Student: The target is the DUF1805 domain-containing protein from unclassified Sporosarcina: MIDLKAIDIEGHIFFSALFELPKTTLIYVGNNKGYIMCSTLDIGQLNEKLEDSNVIAGIAVEVKTVDQLLEASLEAITYEAEELGIKKGMIGREALLKMV

The starting antibody, numbered sequentially along each chain: VH: QVQLVQSGAEVKKPGSSVKVSCKVSGGTFKSNLFNWVRQAPGQGLEWMGRIYPSKGKANYAQKFQGRVTITADESTSTAYMELSSLRSEDTAVYYCARSSLFSNEEIWGQGTMVTVSS VL: DIQMTQSPSSLSASVGDRVTITCQASQDVYGNVNWYQHKPGKAPNLLISDASKLQTGVPSRFSGSGSGTHFTFTISSLQPEDIATYYCQHDEHHREVTFGQGTKLEIK

This is the structural model for those sequences.
Amino acid sequence: MIDLKAIDIEGHIFFSALFELPKTTLIYVGNNKGYIMCSTLDIGQLNEKLEDSNVIAGIAVEVKTVDQLLEASLEAITYEAEELGIKKGMIGREALLKMV
Amino acid sequence: QVQLVQSGAEVKKPGSSVKVSCKVSGGTFKSNLFNWVRQAPGQGLEWMGRIYPSKGKANYAQKFQGRVTITADESTSTAYMELSSLRSEDTAVYYCARSSLFSNEEIWGQGTMVTVSS
Amino acid sequence: DIQMTQSPSSLSASVGDRVTITCQASQDVYGNVNWYQHKPGKAPNLLISDASKLQTGVPSRFSGSGSGTHFTFTISSLQPEDIATYYCQHDEHHREVTFGQGTKLEIK
């Protein structure tokens, strides 16, 4: 199943995506600047690949819905996300607002 | 088995510089963070700075800004810390440490004693 | 810059005692605090990462808790080999690191 939506956070538009795939659920919320995501995949390998791509990103774990991702504490952040003031442990909604 | 091997002890005169090396063997280099931490006799642990070789970026503690330079050589898997304008209070054991970004694994070097005396 | 204020600066306790050390951050650091044990002549040893995650091979008598600005490190039953100086540390993974001033732990 694939679910794609535009969402409004404090007057700013983000796009959410939820992909239910075999053995995994991928969840994304982002804009043209950066994103937060969740996956059941190995977060260490995923984080390493994100660091190599110079993106503004944050990763949460054990999240099954977009609403849960928005309220989850980020377990990992890229170098570029930290430069914007995004911190590990920050909730997803707060991190997205740093990307505006 | 990952090991960090630091260069040997040094005795330096005030006003000179020291460059300590930290070689990684048996493990990855570029994707990790390398910290430099010192301890002077009777003092606590003091962070000096870190380098992230993948980004080519170093960050320094404000106290050492302008006197410390931290670099990395990927071809030899070696991190370096150079401290200039040495003073007697720079006498300390200097440690390097490798931290993983994607796990909480952390590995320390054996330490390098630097003695600054006239 | 973030400051880490550790308390107490020194502590004496008996074998078997519960030992508690606290650390106060000057601003919200979420859960980004580590705890180190440092014995003379040895490199520092990471015991607890991210406030509460016990490192592999570290005895279960060691624990940590807290978030935001207030953090606690506990030894549930002090052992003779636990004589050391203990440090809290805030770590911004890509950027800066700050140690507390240390707590010297002795057995009385």

Tutor: All structures and binding effects here are predictions, not measurements, and may be mistaken.

Student: What happens with heavy-chain Y52V/L101K plus light-chain Y30I?

Tutor: Computed binding goes down sharply. Heavy-chain Lys101 gains a salt bridge to target Glu51, but Val52 loses the tyrosine's contact with target Tyr79. Light-chain Tyr30 lies against target Lys87, Gly89 and Met90, whereas isoleucine reaches only Lys87. The pose shifts, and losing two rings may outweigh the new charge pair.

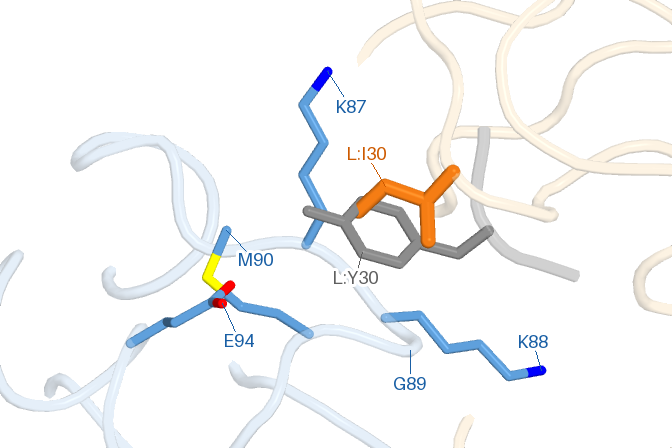
Light-chain Y30I near target Lys87, Gly89 and Met90, with the old side chain gray, the new orange and the target blue. Only one of the repeated predictions is pictured each time, with dashes for its possible hydrogen bonds; the text goes by what most predictions agree on, which may be fewer bonds.

Student: And heavy-chain L101R alone?

Tutor: Predicted affinity is about unchanged. Leucine only grazes the target, while arginine forms salt bridges to its Glu51 and Glu82. In the shifted pose, however, heavy-chain Phe102 leaves target Gly44 and Glu48, possibly cancelling the benefit.

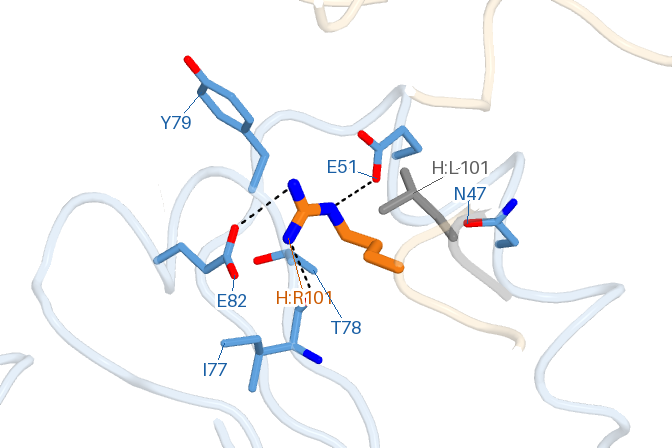
Heavy-chain L101R with target Glu51, Ile77 and Glu82.

Student: What about heavy-chain S31N/Y52F with light-chain D50T?

Tutor: Computed binding stays level. Heavy-chain Asn31 gains a backbone hydrogen bond with target Asn47, and Phe52 still meets target Tyr79. Light-chain Thr50 touches target Lys88 but cannot keep aspartate's salt bridge, so gains and losses may balance.

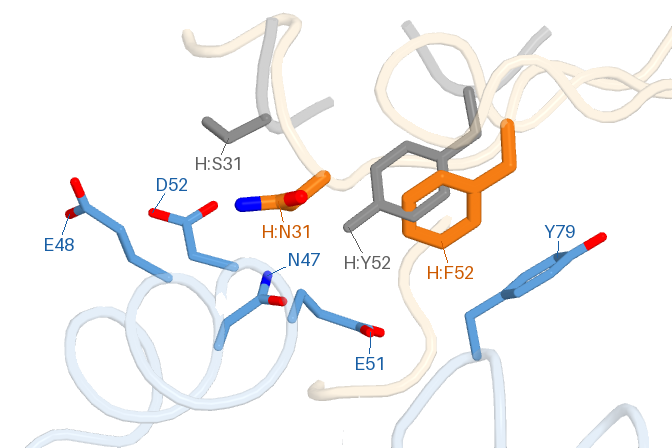
Heavy-chain S31N/Y52F with target Asn47, Glu51 and Tyr79.

Student: How does heavy-chain F102Y with light-chain D50P/R95N fare?

Tutor: The modelled interaction is about as strong as before. Heavy-chain residue 102 moves from target Gly44 and Glu48 to Asn47, Leu50 and Thr78, and hydrogen-bonds to Glu51. The light-chain replacements give up the salt bridge to target Lys88 and a contact with Glu82.

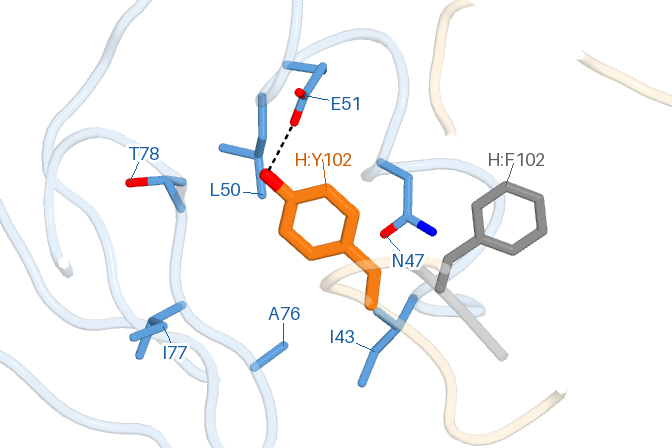
Heavy-chain F102Y among target Asn47, Leu50, Glu51 and Thr78.

Student: What does light-chain H94T do?

Tutor: It is predicted to improve binding, and this mutant becomes the current lead. Threonine drops histidine's hydrogen bond to target Glu51, keeps those to Glu82 and adds contact with Glu83. The smaller side chain may let the antibody settle differently: heavy-chain Lys57 now pairs with target Glu83, heavy-chain Phe102 reaches target Leu50, and light-chain Glu92 escapes the like charge of target Glu82.

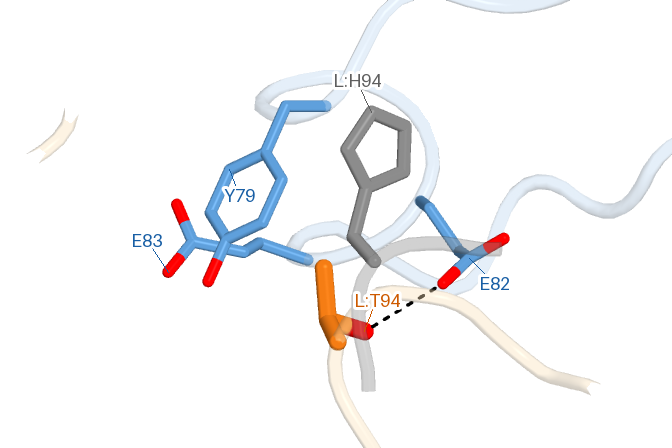
Light-chain H94T with target Tyr79, Glu82 and Glu83, the old binder overlaid on the new pose.

Student: Keeping that, what about heavy-chain N32F?

Tutor: Predicted affinity holds steady. Neither side chain makes lasting contact with the target.

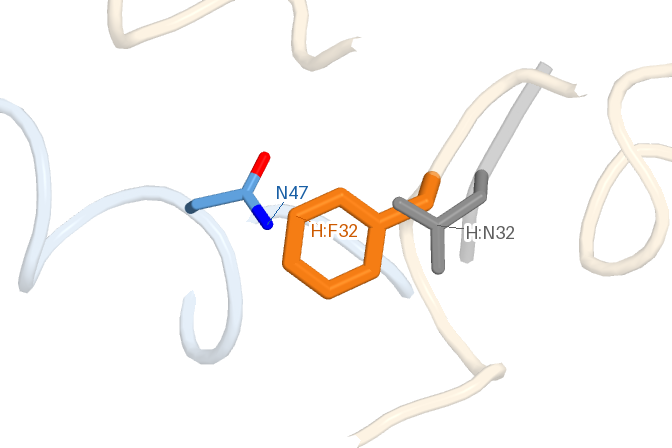
Heavy-chain N32F near target Asn47.

Student: And heavy-chain S100Y/F102Y with light-chain H93S?

Tutor: This mutant is expected to be a weaker binder. Heavy-chain Tyr100 finds no partner, while Tyr102 hydrogen-bonds to target Glu51 but loses phenylalanine's contacts with Leu50 and Ala76. Light-chain Ser93 gains a hydrogen bond to target Glu82 as light-chain Thr94 loses one. The lost nonpolar contacts may matter, but no replacement is isolated.

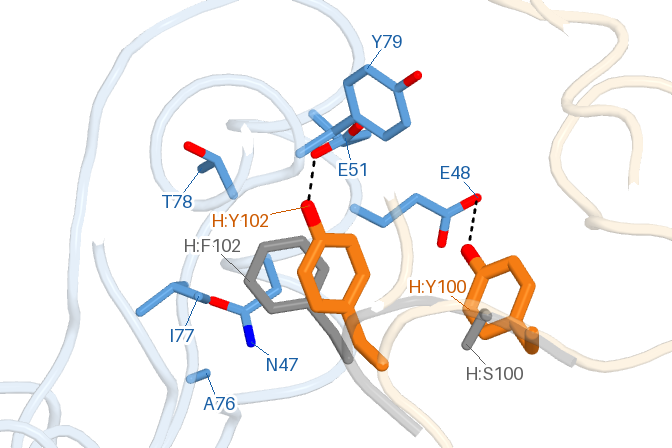
Heavy-chain S100Y/F102Y with target Asn47, Glu51 and Ala76.

Student: What comes of heavy-chain Y52N with light-chain N32P/T94S?

Tutor: Predicted affinity decreases greatly. The mutant cannot be placed reliably, so its contacts are unknown. In the current lead, heavy-chain Tyr52 rests against target Tyr79, while light-chain Asn32 and Thr94 hydrogen-bond to the target's Lys88 backbone and Glu82, respectively. Any of these could be disrupted.

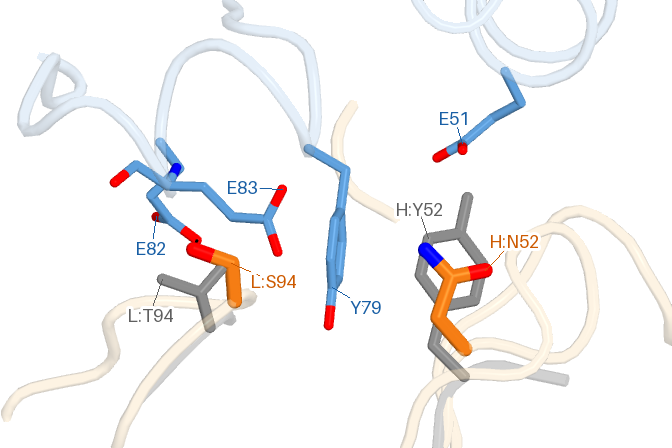
Light-chain T94S and heavy-chain Y52N with target Tyr79 and Glu82.

Student: How about light-chain Y30L/N32W?

Tutor: The modelled interaction gets much weaker. Leucine loses tyrosine's hold on the target's Lys87 to Met90 loop, and tryptophan touches Lys87 without asparagine's bond to the Lys88 backbone. The pose shifts, and the light-chain salt bridges to both lysines disappear, suggesting that this loop needs a close fit.

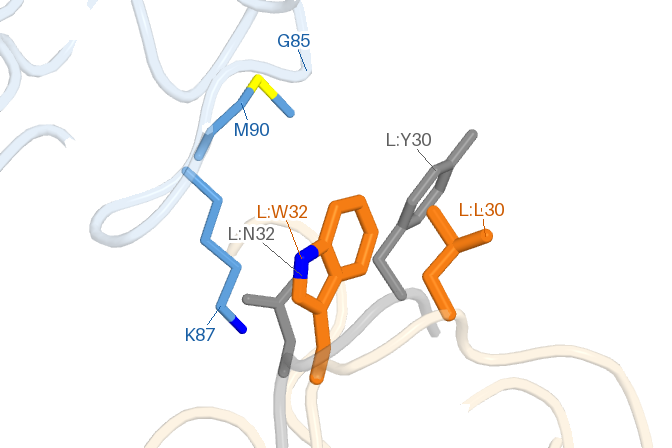
Light-chain Y30L/N32W with target Lys87 and Met90, the old binder overlaid on the new pose.

Student: What does heavy-chain S54A do?

Tutor: Computed binding hardly moves. Neither serine nor alanine steadily engages the target here.

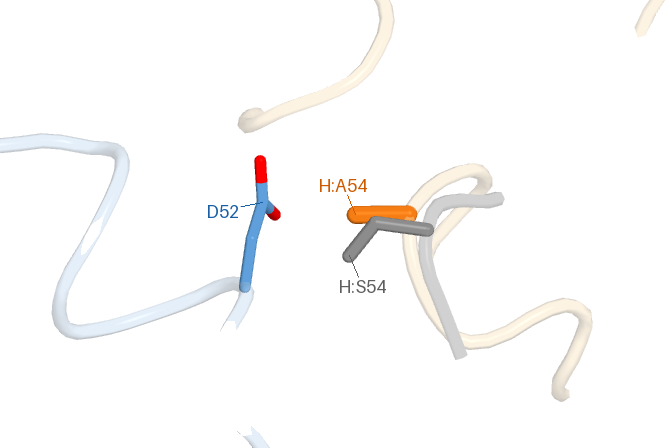
Heavy-chain S54A near target Asp52.

Student: And light-chain N32R/H93K?

Tutor: The pair is predicted to impair binding severely. Light-chain Lys93 preserves the backbone bond with target Glu82, but Arg32 trades a hydrogen bond for a positive charge beside target Lys88. Repulsion is a plausible cause, though the salt bridge to target Glu83 also goes.

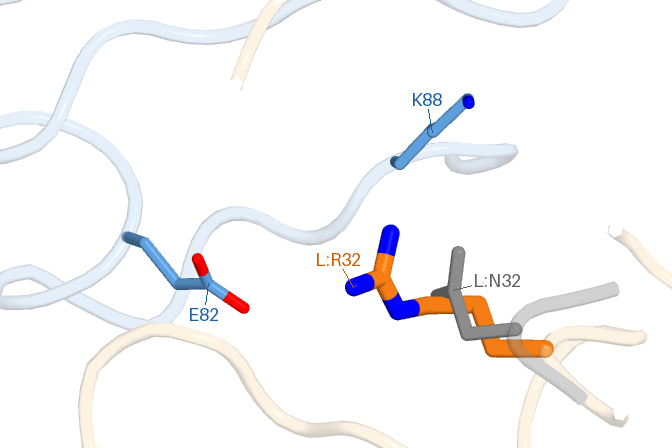
Light-chain N32R with target Glu82 and Lys88.

Student: What about heavy-chain L101I/F102S with light-chain T94N?

Tutor: Computed binding goes down. Heavy-chain residue 101 moves from target Tyr79 to Asn47 and Glu51, and heavy-chain Ser102 abandons the patch around target Leu50 and Ala76 that phenylalanine covers. Light-chain Asn94 also loses threonine's bonds to target Glu82, so the cause may be shared.

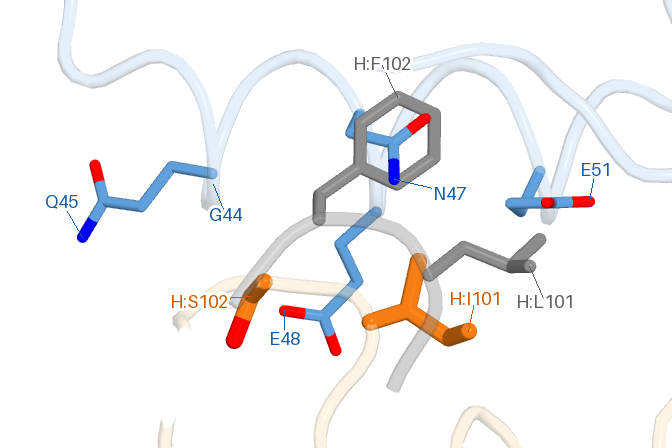
Heavy-chain L101I/F102S with target Gly44, Asn47, Glu48 and Glu51, the old binder overlaid on the new pose.

Student: How does heavy-chain S54A/S100K fare?

Tutor: Predicted affinity increases, and both replacements join the current lead. Heavy-chain Ala54 now touches target Glu51, while Lys100, like the serine before it, has no steady partner. Since S54A alone is neutral, the lysine appears to matter. Its contacts don't explain why, though longer-range attraction to the target's acidic residues is possible.

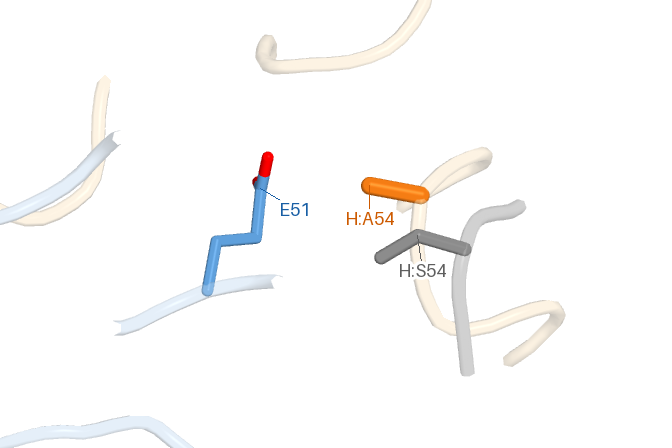
Heavy-chain S54A beside target Glu51.

Student: What happens with light-chain V97S?

Tutor: The modelled interaction gets weaker. Neither residue holds the target, yet heavy-chain Lys57 and light-chain Thr94 both lose target Glu83. Valine may support the shape of its own loop.

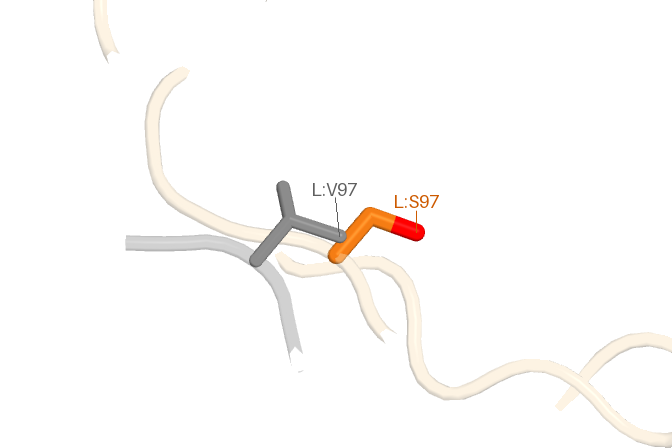
Light-chain V97S, with no target residue close enough to draw.

Student: And heavy-chain K55I/F102L?

Tutor: This is expected to be a far weaker binder. Isoleucine cannot reproduce lysine's salt bridge to target Glu80 or its hydrogen bonds to Asn54 and the Glu51 backbone. Leucine covers less than phenylalanine, losing target Ile43, Leu46, Leu50 and Thr78. Either loss could be costly.

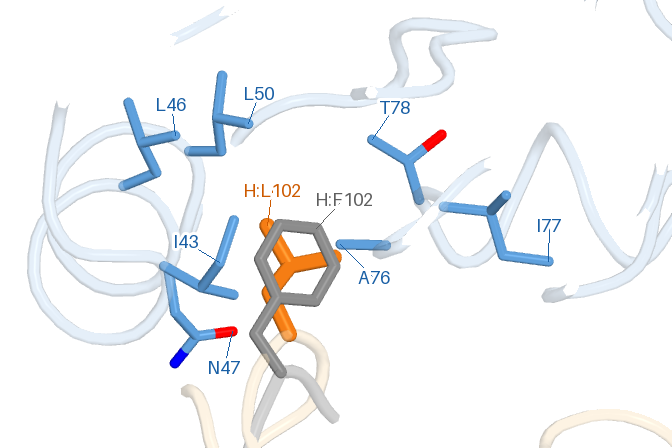
Heavy-chain F102L among target Ile43, Leu46, Leu50 and Ala76.

Student: What about heavy-chain L33F/P53T with light-chain Q55L?

Tutor: Predicted affinity stays about the same. Heavy-chain Phe33 reaches target Tyr79, which leucine does not, and the other positions remain out of contact.

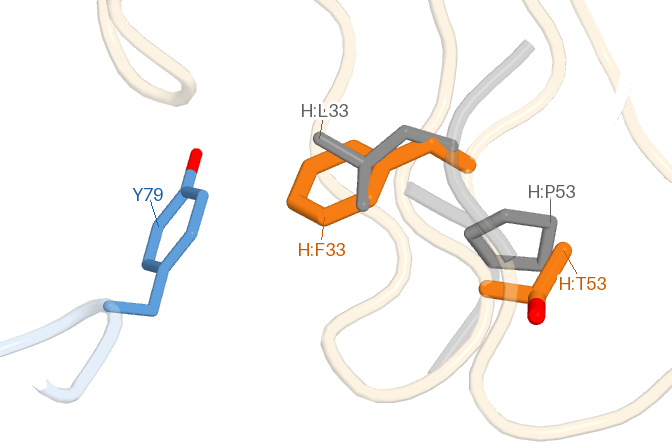
Heavy-chain L33F/P53T near target Tyr79.

Student: And heavy-chain L33F with light-chain G31V/D91H?

Tutor: Computed binding goes up, making this mutant the current lead. Heavy-chain Phe33 again meets target Tyr79. Light-chain Val31 adds contact with target Lys88 and Gly89 that glycine lacks, while light-chain His91 only brushes that lysine. L33F also appears in the previous, neutral mutant, which points toward the light-chain pair without proving it.

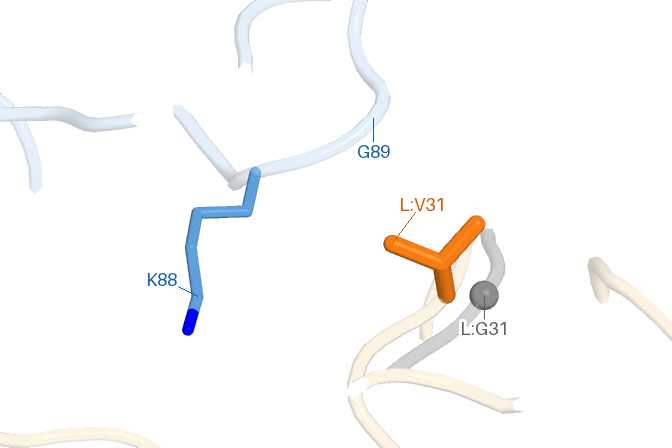
Light-chain G31V beside target Lys88 and Gly89.

Student: What does heavy-chain S31N do here?

Tutor: The modelled interaction is essentially unchanged. Asparagine, like serine, only skims target Glu51. Heavy-chain Tyr52 loses its hydrogen bond to that glutamate at little apparent cost.

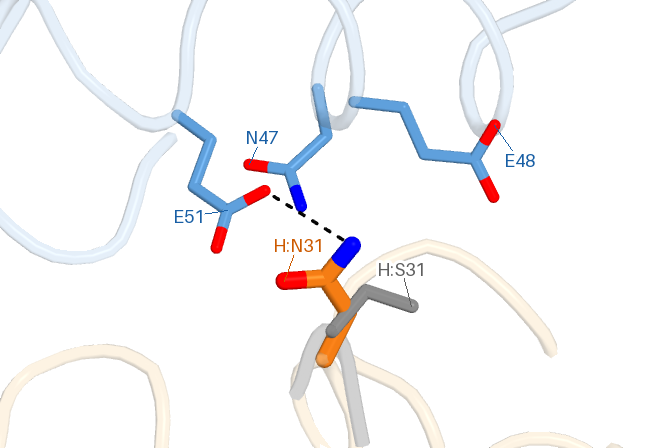
Heavy-chain S31N near target Asn47, Glu48 and Glu51.

Student: Which design is best overall?

Tutor: The one carrying heavy-chain L33F/S54A/S100K and light-chain G31V/D91H/H94T. It is expected to be a far stronger binder than the start, and its interface is modelled with confidence.

Its sequence: VH: QVQLVQSGAEVKKPGSSVKVSCKVSGGTFKSNFFNWVRQAPGQGLEWMGRIYPAKGKANYAQKFQGRVTITADESTSTAYMELSSLRSEDTAVYYCARSKLFSNEEIWGQGTMVTVSS VL: DIQMTQSPSSLSASVGDRVTITCQASQDVYVNVNWYQHKPGKAPNLLISDASKLQTGVPSRFSGSGSGTHFTFTISSLQPEDIATYYCQHHEHTREVTFGQGTKLEIK

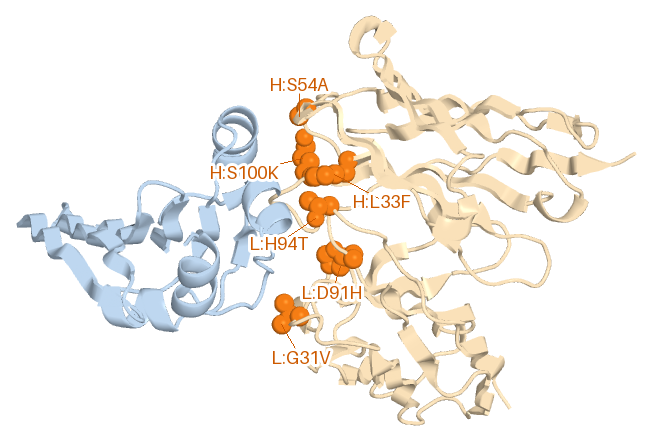
The final complex, target pale blue and binder pale orange, with side chains that differ from the start as orange spheres.

Student: So what does this target want from a binder?

Tutor: On the heavy-chain side, the predictions favor a large nonpolar ring, Phe102, against target Ile43, Leu46, Leu50 and Ala76. They also favor an aromatic residue at heavy-chain 52 beside target Tyr79, and lysines at heavy-chain 55 and 57 for target Glu80 and Glu83.

On the light-chain side, they favor compact, polar Thr94 for bonding to target Glu82. The target's Lys87 to Met90 loop suits light-chain Tyr30 and Val31 for surface contact, Asn32 for a bond to its backbone, and acidic Asp50 and Glu92 for its lysines.

They argue against shrinking heavy-chain Phe102, removing the rings at heavy-chain 52 or light-chain 30, putting proline, bulk or positive charge at light-chain 32, and swapping light-chain Val97 for serine. Apart from that last case, these warnings come from combined replacements, so each is an inference.